Side-chain swaps in a minibinder against UPF0235 protein EF813_06595

The target is UPF0235 protein EF813_06595 from Methanosarcinales, possibly a single domain of it.

Target sequence: MTMSYENAIKSTGEDTIIDLDVTPGSKSTEVPSGYDEWRNRIRARLSAKAVGGKANKQLIKELSGIFGINQSLVRLSGETSTKKSVKLIGVAREDVIYALRPFLGADVADDCTK

The site takes in the target's helical stretches Lys61 to Phe67 and Glu94 to Phe103, along with the loop from Gly68 to Asn70. The binder has 67 residues and presents two helices to this surface.

Starting binder: QQYETLEEFKRRYRRIMIRMFLRAWESFLESLREARSAEERAEAEANYRRVYRRFMRTYLRVMARSQ

Predicted complex (target, then binder):
Amino acid sequence: MTMSYENAIKSTGEDTIIDLDVTPGSKSTEVPSGYDEWRNRIRARLSAKAVGGKANKQLIKELSGIFGINQSLVRLSGETSTKKSVKLIGVAREDVIYALRPFLGADVADDCTK
Amino acid sequence: QQYETLEEFKRRYRRIMIRMFLRAWESFLESLREARSAEERAEAEANYRRVYRRFMRTYLRVMARSQ
Repeated sequence: MTMSYENAIKSTGEDTIIDLDVTPGSKSTEVPSGYDEWRNRIRARLSAKAVGGKANKQLIKELSGIFGINQSLVRLSGETSTKKSVKLIGVAREDVIYALRPFLGADVADDCTK
Repeated sequence: QQYETLEEFKRRYRRIMIRMFLRAWESFLESLREARSAEERAEAEANYRRVYRRFMRTYLRVMARSQ
């Protein structure tokens, strides 16, 4: 069995896709901020508002920093301002899982959120 | 899911984090090459410092579990 948040992380060729639940206009930025087991989405809170692409820009910046890649290698898509998928070009699924494990894994105290 | 030992986790985690750190460094160098002003260069440096601090804080916390 895989950890639950791993279900939001999918391999595609040499790239990885993460399914996200984004909350713009929050008091503070927290990426990742939890996992929604009901919808199989990794939560992200962004301080930027969902106006003029500002939240998307902040999300790209945060994700690029987490995985150590150029922002041009972070590709967003999604039907709504909150339900998004991100493609990480040239980042393996295993890398994504391990990079997020300190925040979302069962063996990390900060991962006690739902 | 629970068959990975702490030692196996740390070994894989270290390998992956070193790879990500090197990618972050290469990304920083590319940003410096593309910068057209001192302001853009300073922004690239500030961004790299923030990424570096984030990597190190998380990495050290994970590795502190090893004796």

All structures and binding effects here come from computational prediction, not from experiments. Swaps are always in the binder, and each variant is built on and compared with the incumbent, the best design so far.

1. The variant combines E4L, R12W, Y13F and I16Y. All the original residues lie against target Tyr98, and binder Glu4 also hydrogen-bonds to it and pairs with target Arg101. When these swaps enter the incumbent, predicted binding declines sharply. No reliable pose emerges. Lost polar groups or crowding around Tyr98 could be responsible, but the swaps cannot be separated.

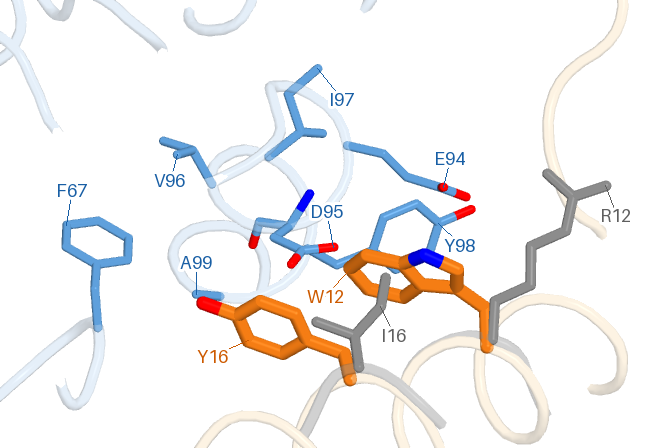
I16Y and R12W overlaid on the incumbent's pose near target Glu94, Asp95 and Tyr98, with old side chains gray, new ones orange and target residues blue. Only one of the repeated predictions is pictured each time, with dashes for its possible hydrogen bonds; the text follows the consensus of the predictions, so the two can differ.

2. Next come F9Y, M20I, A24G and R65L. Binder Phe9 rests on target Tyr98 and Arg101, Met20 on Phe67 and Ala99, and Ala24 on Gly68, while Arg65 pairs with Asp107. Given these swaps, predicted binding drops. The pose shifts: Tyr9 adds target Val108, Ile20 trades Ala99 for Val91 and Asp95, and Leu65 meets Cys112. Gly24 loses the backbone hydrogen bond to Gly68, which may contribute, as may the missing Asp107 salt bridge.

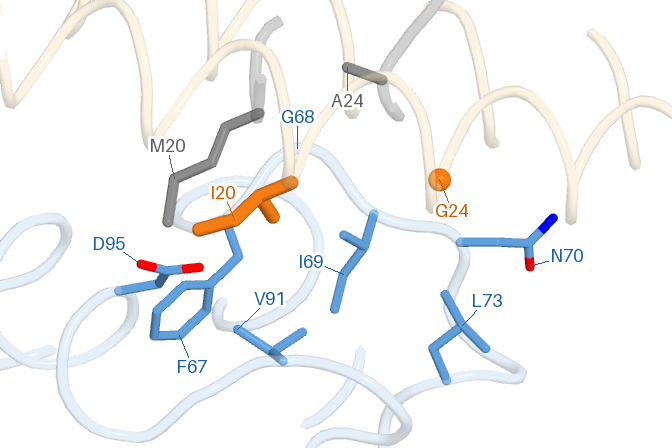
M20I and A24G near target Phe67, Gly68, Val91 and Asp95.

3. This variant carries Y13H, M20I and F55N. Binder Tyr13 covers target Tyr98 and Pro102, Met20 touches Phe67 and Ala99, and Phe55 lies on Ile66 and Gly68. With the swaps applied, binding is expected to be greatly reduced. The binder's placement becomes uncertain, and this result alone cannot say which swap is responsible.

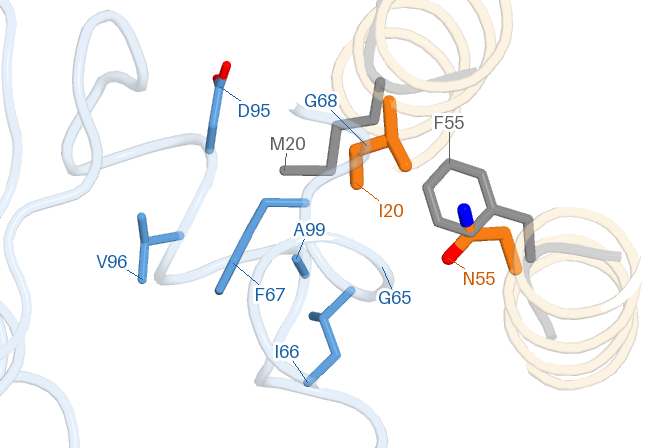
M20I and F55N overlaid on the incumbent's pose, near target Ile66, Phe67, Gly68 and Ala99.

4. Y13H is tested alone, replacing the ring that spans target Tyr98 and Pro102. The variant is predicted to perform far worse than the incumbent, again without a dependable pose. Histidine is smaller and more polar, and probably covers this patch poorly. This swap would be enough to account for variant 3.

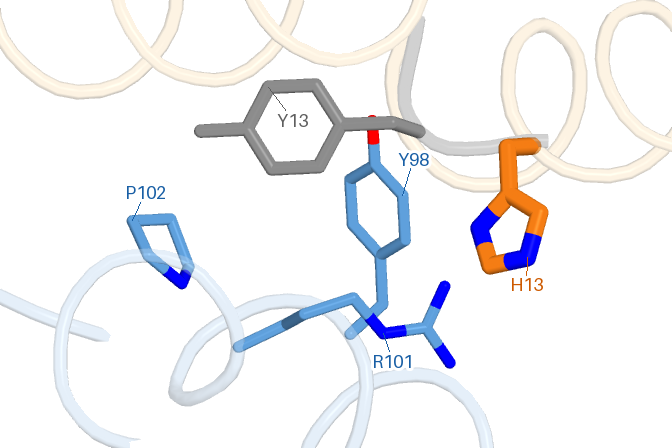
Y13H beside target Tyr98, Arg101 and Pro102.

5. M17L alters a first-helix residue that only grazes target Ala99. When it is introduced, modelled binding declines. Leu17 has no consistent contact with the target. So marginal a loss explains little, though branched leucine may fit the space less well than flexible methionine.

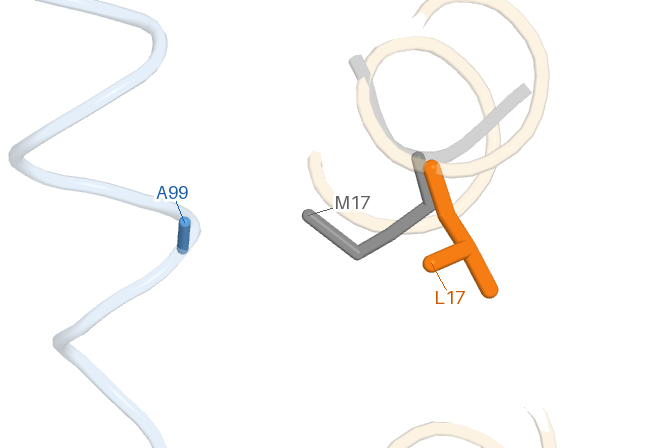
M17L near target Ala99.

6. F55R replaces the second-helix ring lying on target Ile66 and Gly68. Predicted binding, given this swap, drops steeply, and no convincing complex forms. A long, charged side chain plausibly fits badly against an uncharged surface so close to the target backbone.

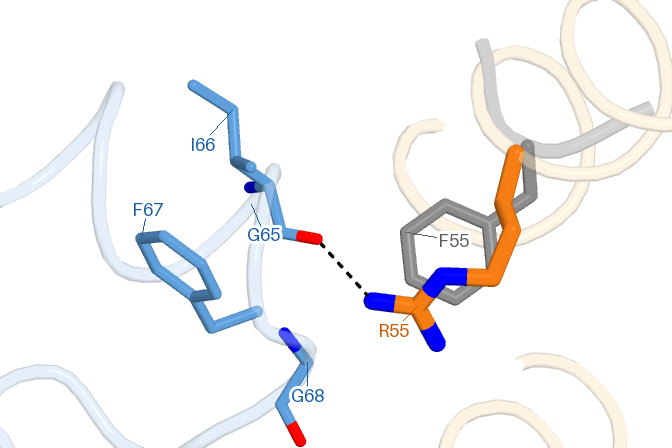
F55R beside target Gly65, Ile66, Phe67 and Gly68.

7. N47D changes a second-helix residue just within reach of target Lys61. With it applied, predicted binding is enhanced, and the variant becomes the incumbent. Asp47 still only brushes the lysine. The likely benefit is electrostatic, since a negative charge now sits near both target Lys61 and binder Arg50, which start out as close like charges.

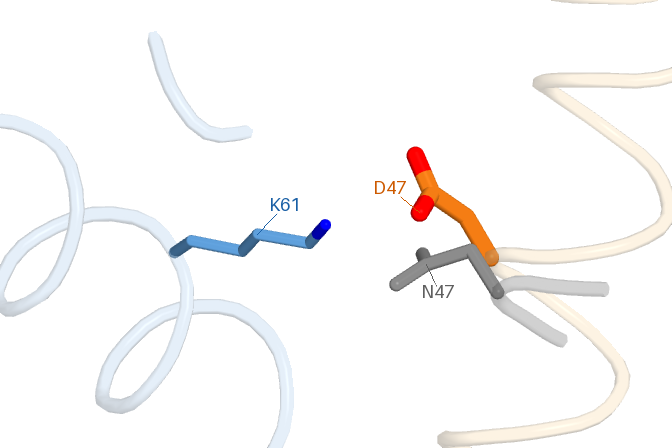
N47D near target Lys61.

8. V51I, Y52F, F55R and T58Q all fall on the second helix. Binder Val51 grazes target Gly65, Tyr52 makes no lasting contact, Phe55 sits on Ile66, and Thr58 on Pro102 and Phe103. The variant performs much worse than the incumbent in the prediction, with no trustworthy pose. F55R did the same alone, so little can be learned about its companions.

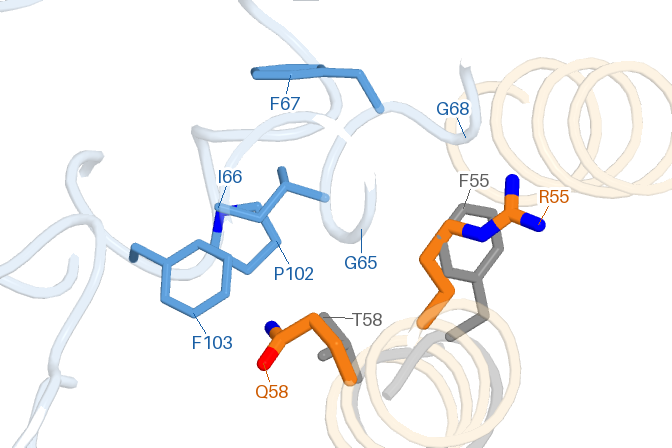
F55R and T58Q near target Ile66, Gly68, Pro102 and Phe103.

9. The swaps are V51L, R54I and V62F. Binder Val51 skims target Gly65 and Val62 touches Pro102, while Arg54 lies on Ile66 and binds both the side chain and backbone of Glu62. When they enter the incumbent, computed binding declines heavily. The pose is unresolved. Isoleucine cannot make the arginine's polar contacts, and the larger residues at 51 and 62 may crowd the interface.

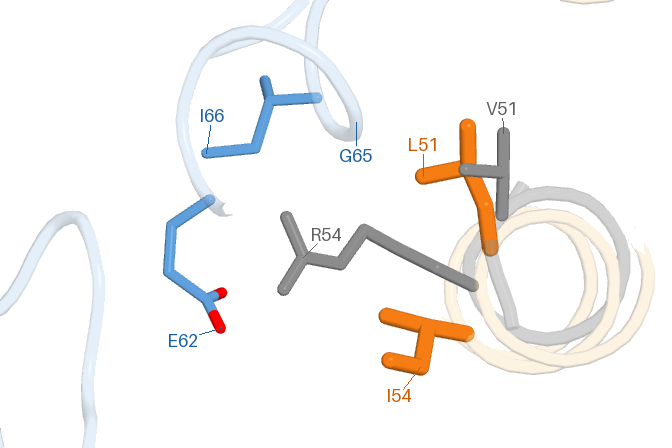
R54I and V51L overlaid on the incumbent's pose, near target Glu62, Gly65 and Ile66.

10. Y13L, A24L and S27K alter the first helix. Binder Tyr13 spans target Tyr98 and Pro102, Ala24 shares a backbone hydrogen bond with Gly68, and Ser27 lightly touches Asn70. Given these swaps, expected binding drops sharply, and the binder finds no settled position. Losing the tyrosine is a plausible cause, as is added bulk against the target loop.

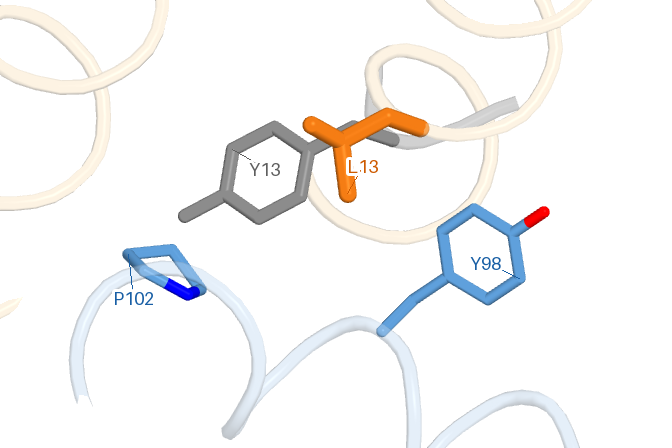
Y13L overlaid on the incumbent's pose, beside target Tyr98 and Pro102.

11. This variant brings together F9Y, I16V, A24K and F55Y. Binder Phe9 and Ile16 flank target Tyr98, with Ile16 also on Glu94 and Asp95; Ala24 meets Gly68 and Phe55 meets Ile66. With these applied, modelled binding is strongly reduced. No credible pose remains. As in variant 10, a long side chain at 24 may not fit against Gly68, though it is not isolated.

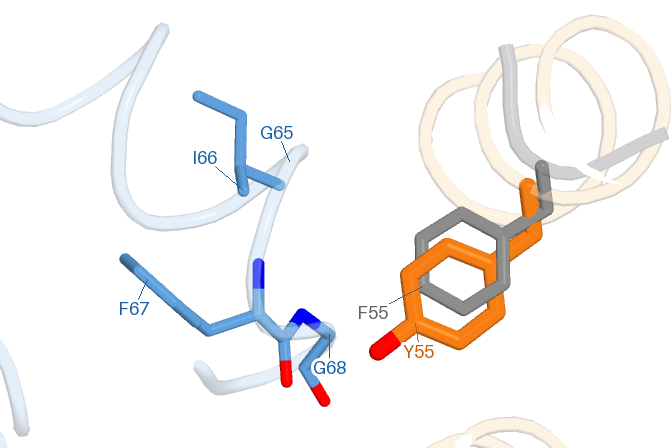
F55Y beside target Gly65, Ile66, Phe67 and Gly68.

12. M20I, L22A and F55N go in together. Binder Met20 contacts target Phe67, Asp95 and Ala99, Leu22 has no regular partner, and Phe55 rests on Ile66. The variant is predicted to perform far better than the incumbent and replaces it. Ile20 keeps only Phe67, and Ala22 stays clear of the target. Asn55 hydrogen-bonds to the backbone of target Gly65, and binder Val51 settles onto that glycine, although Arg54 loses its bond to the Glu62 backbone. A short amide may let the helix seat closely here, but credit belongs to the set. M20I and F55N were also in variant 3, where Y13H probably masked any benefit.

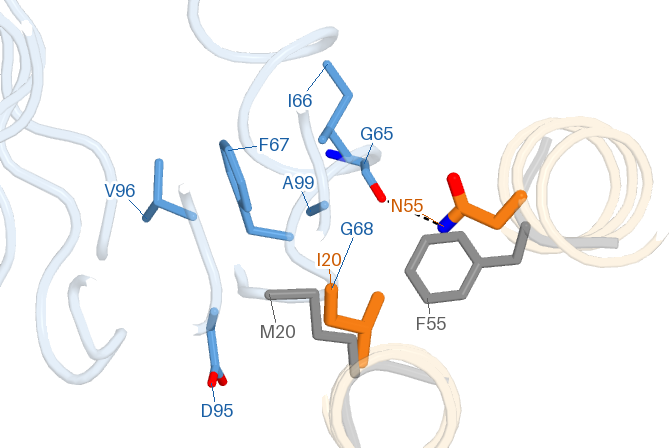
M20I and F55N near target Gly65, Ile66, Phe67 and Ala99.

13. F9Y alone adds a hydroxyl to the ring lying on target Tyr98 and Arg101. When it is introduced, predicted binding holds steady, and the incumbent stays. Tyr9 keeps the same partners, so the hydroxyl appears tolerated without adding anything.

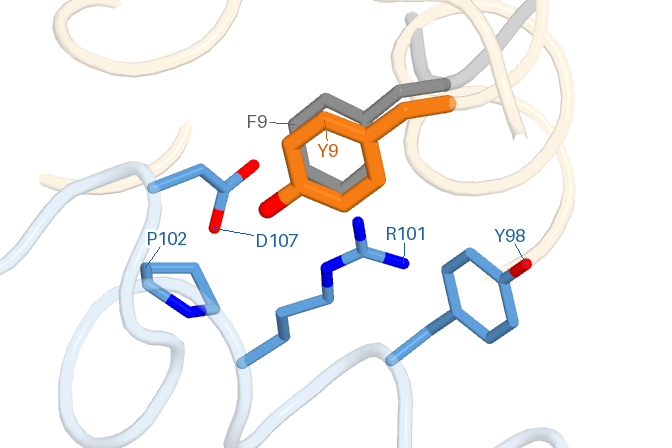
F9Y near target Tyr98, Arg101 and Pro102.

14. Y13H is tried on the present incumbent, where Tyr13 still covers target Tyr98 and Pro102. Given this swap, computed binding drops. This time a pose survives, with His13 touching Pro102 but no longer Tyr98. That supports the inference that tyrosine's value lies in reaching across both.

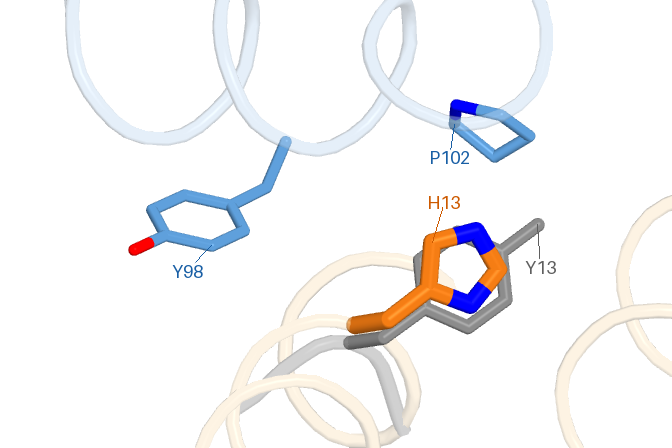
Y13H beside target Tyr98 and Pro102.

15. The swaps are E4R, E30K, V51P and R54Q. Binder Glu4 engages target Tyr98 and Arg101, Glu30 grazes Asn70, Val51 sits on Gly65, and Arg54 pairs with Glu62. With them applied, predicted binding is greatly reduced. The pose moves, and of the new residues only Pro51 holds its contact. Lost salt bridges, a positive charge near target Arg101 and a proline within a helix could each contribute.

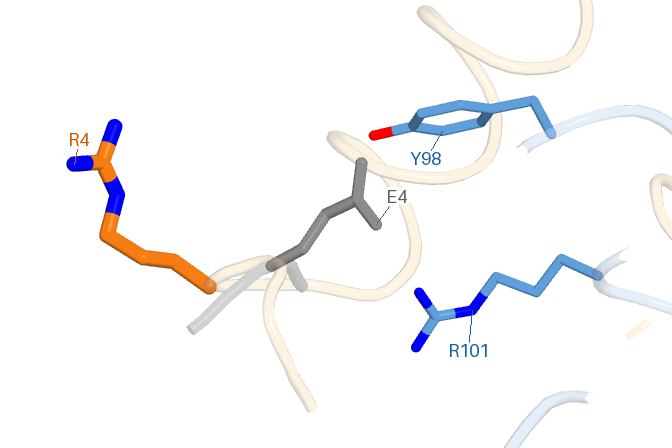
E4R near target Tyr98 and Arg101.

16. F9Y is joined by S31N, V51A and T58V. Binder Phe9 lies on target Tyr98 and Arg101, Ser31 barely reaches Asn70, Val51 rests on Gly65, and Thr58 on Pro102 and Phe103. The variant is predicted to outperform the incumbent and takes its place. Asn31 hydrogen-bonds to target Asn70, while the other new residues keep their partners. Binder Glu43 and Asp47 now engage target Lys61, though Arg54 gives up its Glu62 salt bridge and Arg23 its packing on Gly68. Alanine may allow a closer approach and valine may suit the nonpolar patch. Since F9Y was neutral alone, the gain probably lies among the other swaps.

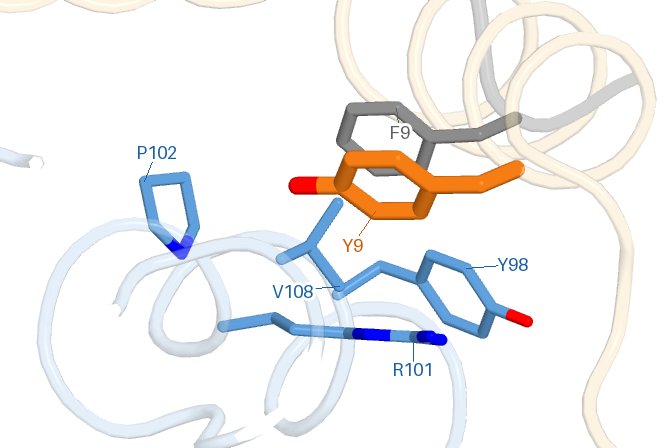
F9Y near target Tyr98, Arg101, Pro102 and Val108.

17. R19Y replaces a first-helix arginine that forms a salt bridge with target Asp95. When it enters the incumbent, modelled binding declines sharply, leaving no reliable pose. A neutral ring cannot replace that charge pairing, which suggests the bridge helps anchor the helix.

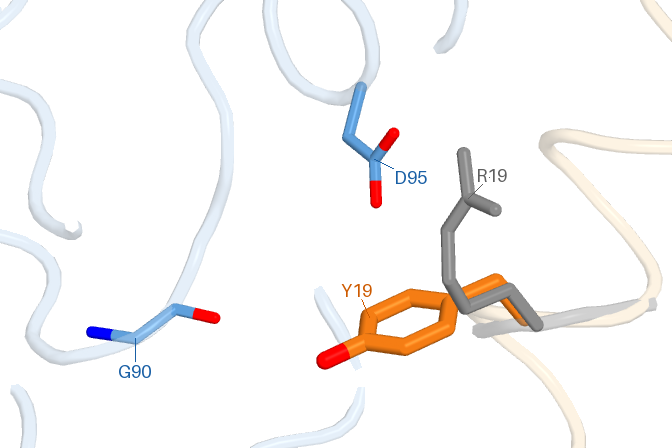
R19Y overlaid on the incumbent's pose, near target Gly90 and Asp95.

18. Y9L, D47H and R50N are combined. Binder Tyr9 contacts target Tyr98 and Arg101, Asp47 pairs with Lys61, and Arg50 with Glu62. Given these swaps, predicted binding stays level, and the incumbent is retained. Leu9 keeps the same packing. His47 rests on Lys61 and hydrogen-bonds to target Ser64, while Asn50 loses touch. The new bond may offset the lost salt bridges, or those bridges may matter little here.

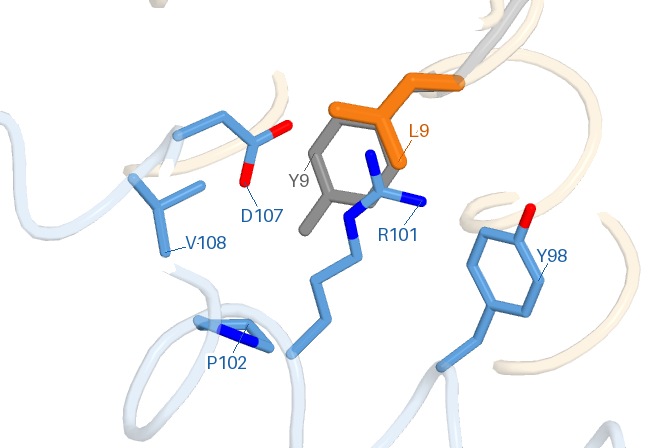
Y9L near target Tyr98, Arg101 and Pro102.

19. This variant has Y9L, R23K and R54F. Binder Tyr9 lies on target Tyr98 and Arg101. Arg23 pairs with Asp95, touches Ile69 and hydrogen-bonds to the Phe67 backbone, while Arg54 rests on Ile66 and bonds to the Val31 backbone. With the swaps applied, expected binding is severely reduced and the pose is indeterminate. Y9L was tolerated in variant 18, so suspicion falls on the arginine swaps. Lysine keeps the charge but may be unable to bridge the same partners, and phenylalanine donates no side-chain hydrogen bond.

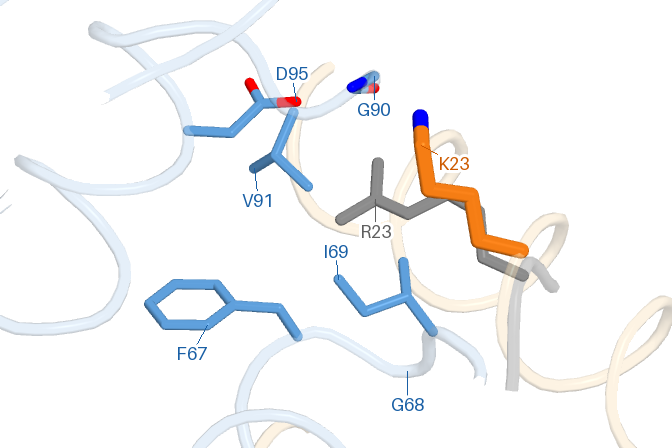
R23K near target Phe67, Ile69 and Asp95.

The best design overall is variant 16, which carries F9Y, M20I, L22A, S31N, N47D, V51A, F55N and T58V. It is predicted to bind far better than the starting design, with a confidently modelled interface.

Final binder: QQYETLEEYKRRYRRIMIRIFARAWESFLENLREARSAEERAEAEADYRRAYRRNMRVYLRVMARSQ

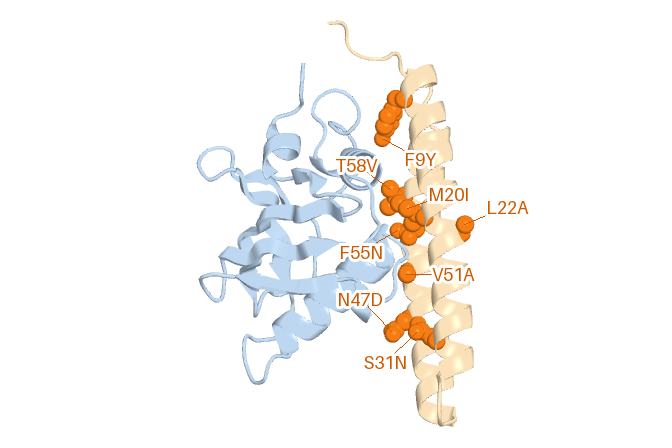
The whole final complex, with the target pale blue, the binder pale orange and side chains that differ from the start as orange spheres.

The predictions favor a binder that surrounds target Tyr98 and covers Pro102. Tyrosine at binder position 13 spans both, supported by Glu4, Arg12 and Ile16, while position 9 appears to accept phenylalanine, tyrosine or leucine. They also favor arginines at 19 and 23 facing target Asp95, with the clearest evidence for 19, and an acidic residue at 47 near target Lys61, although histidine passes there in combination.

Along target Gly65 to Gly68, the predictions favor compact side chains: Ile20, Ala24, Ala51 and the backbone-binding Asn55. Asn31 reaches target Asn70, and Val58 covers Pro102 and Phe103. Support for these choices comes from combined swaps. Histidine at 13, leucine at 17, tyrosine at 19 and arginine at 55 each lower predicted binding on their own. Replacing Glu4, Ala24 or Arg54 also looks risky, though those swaps are only seen alongside others.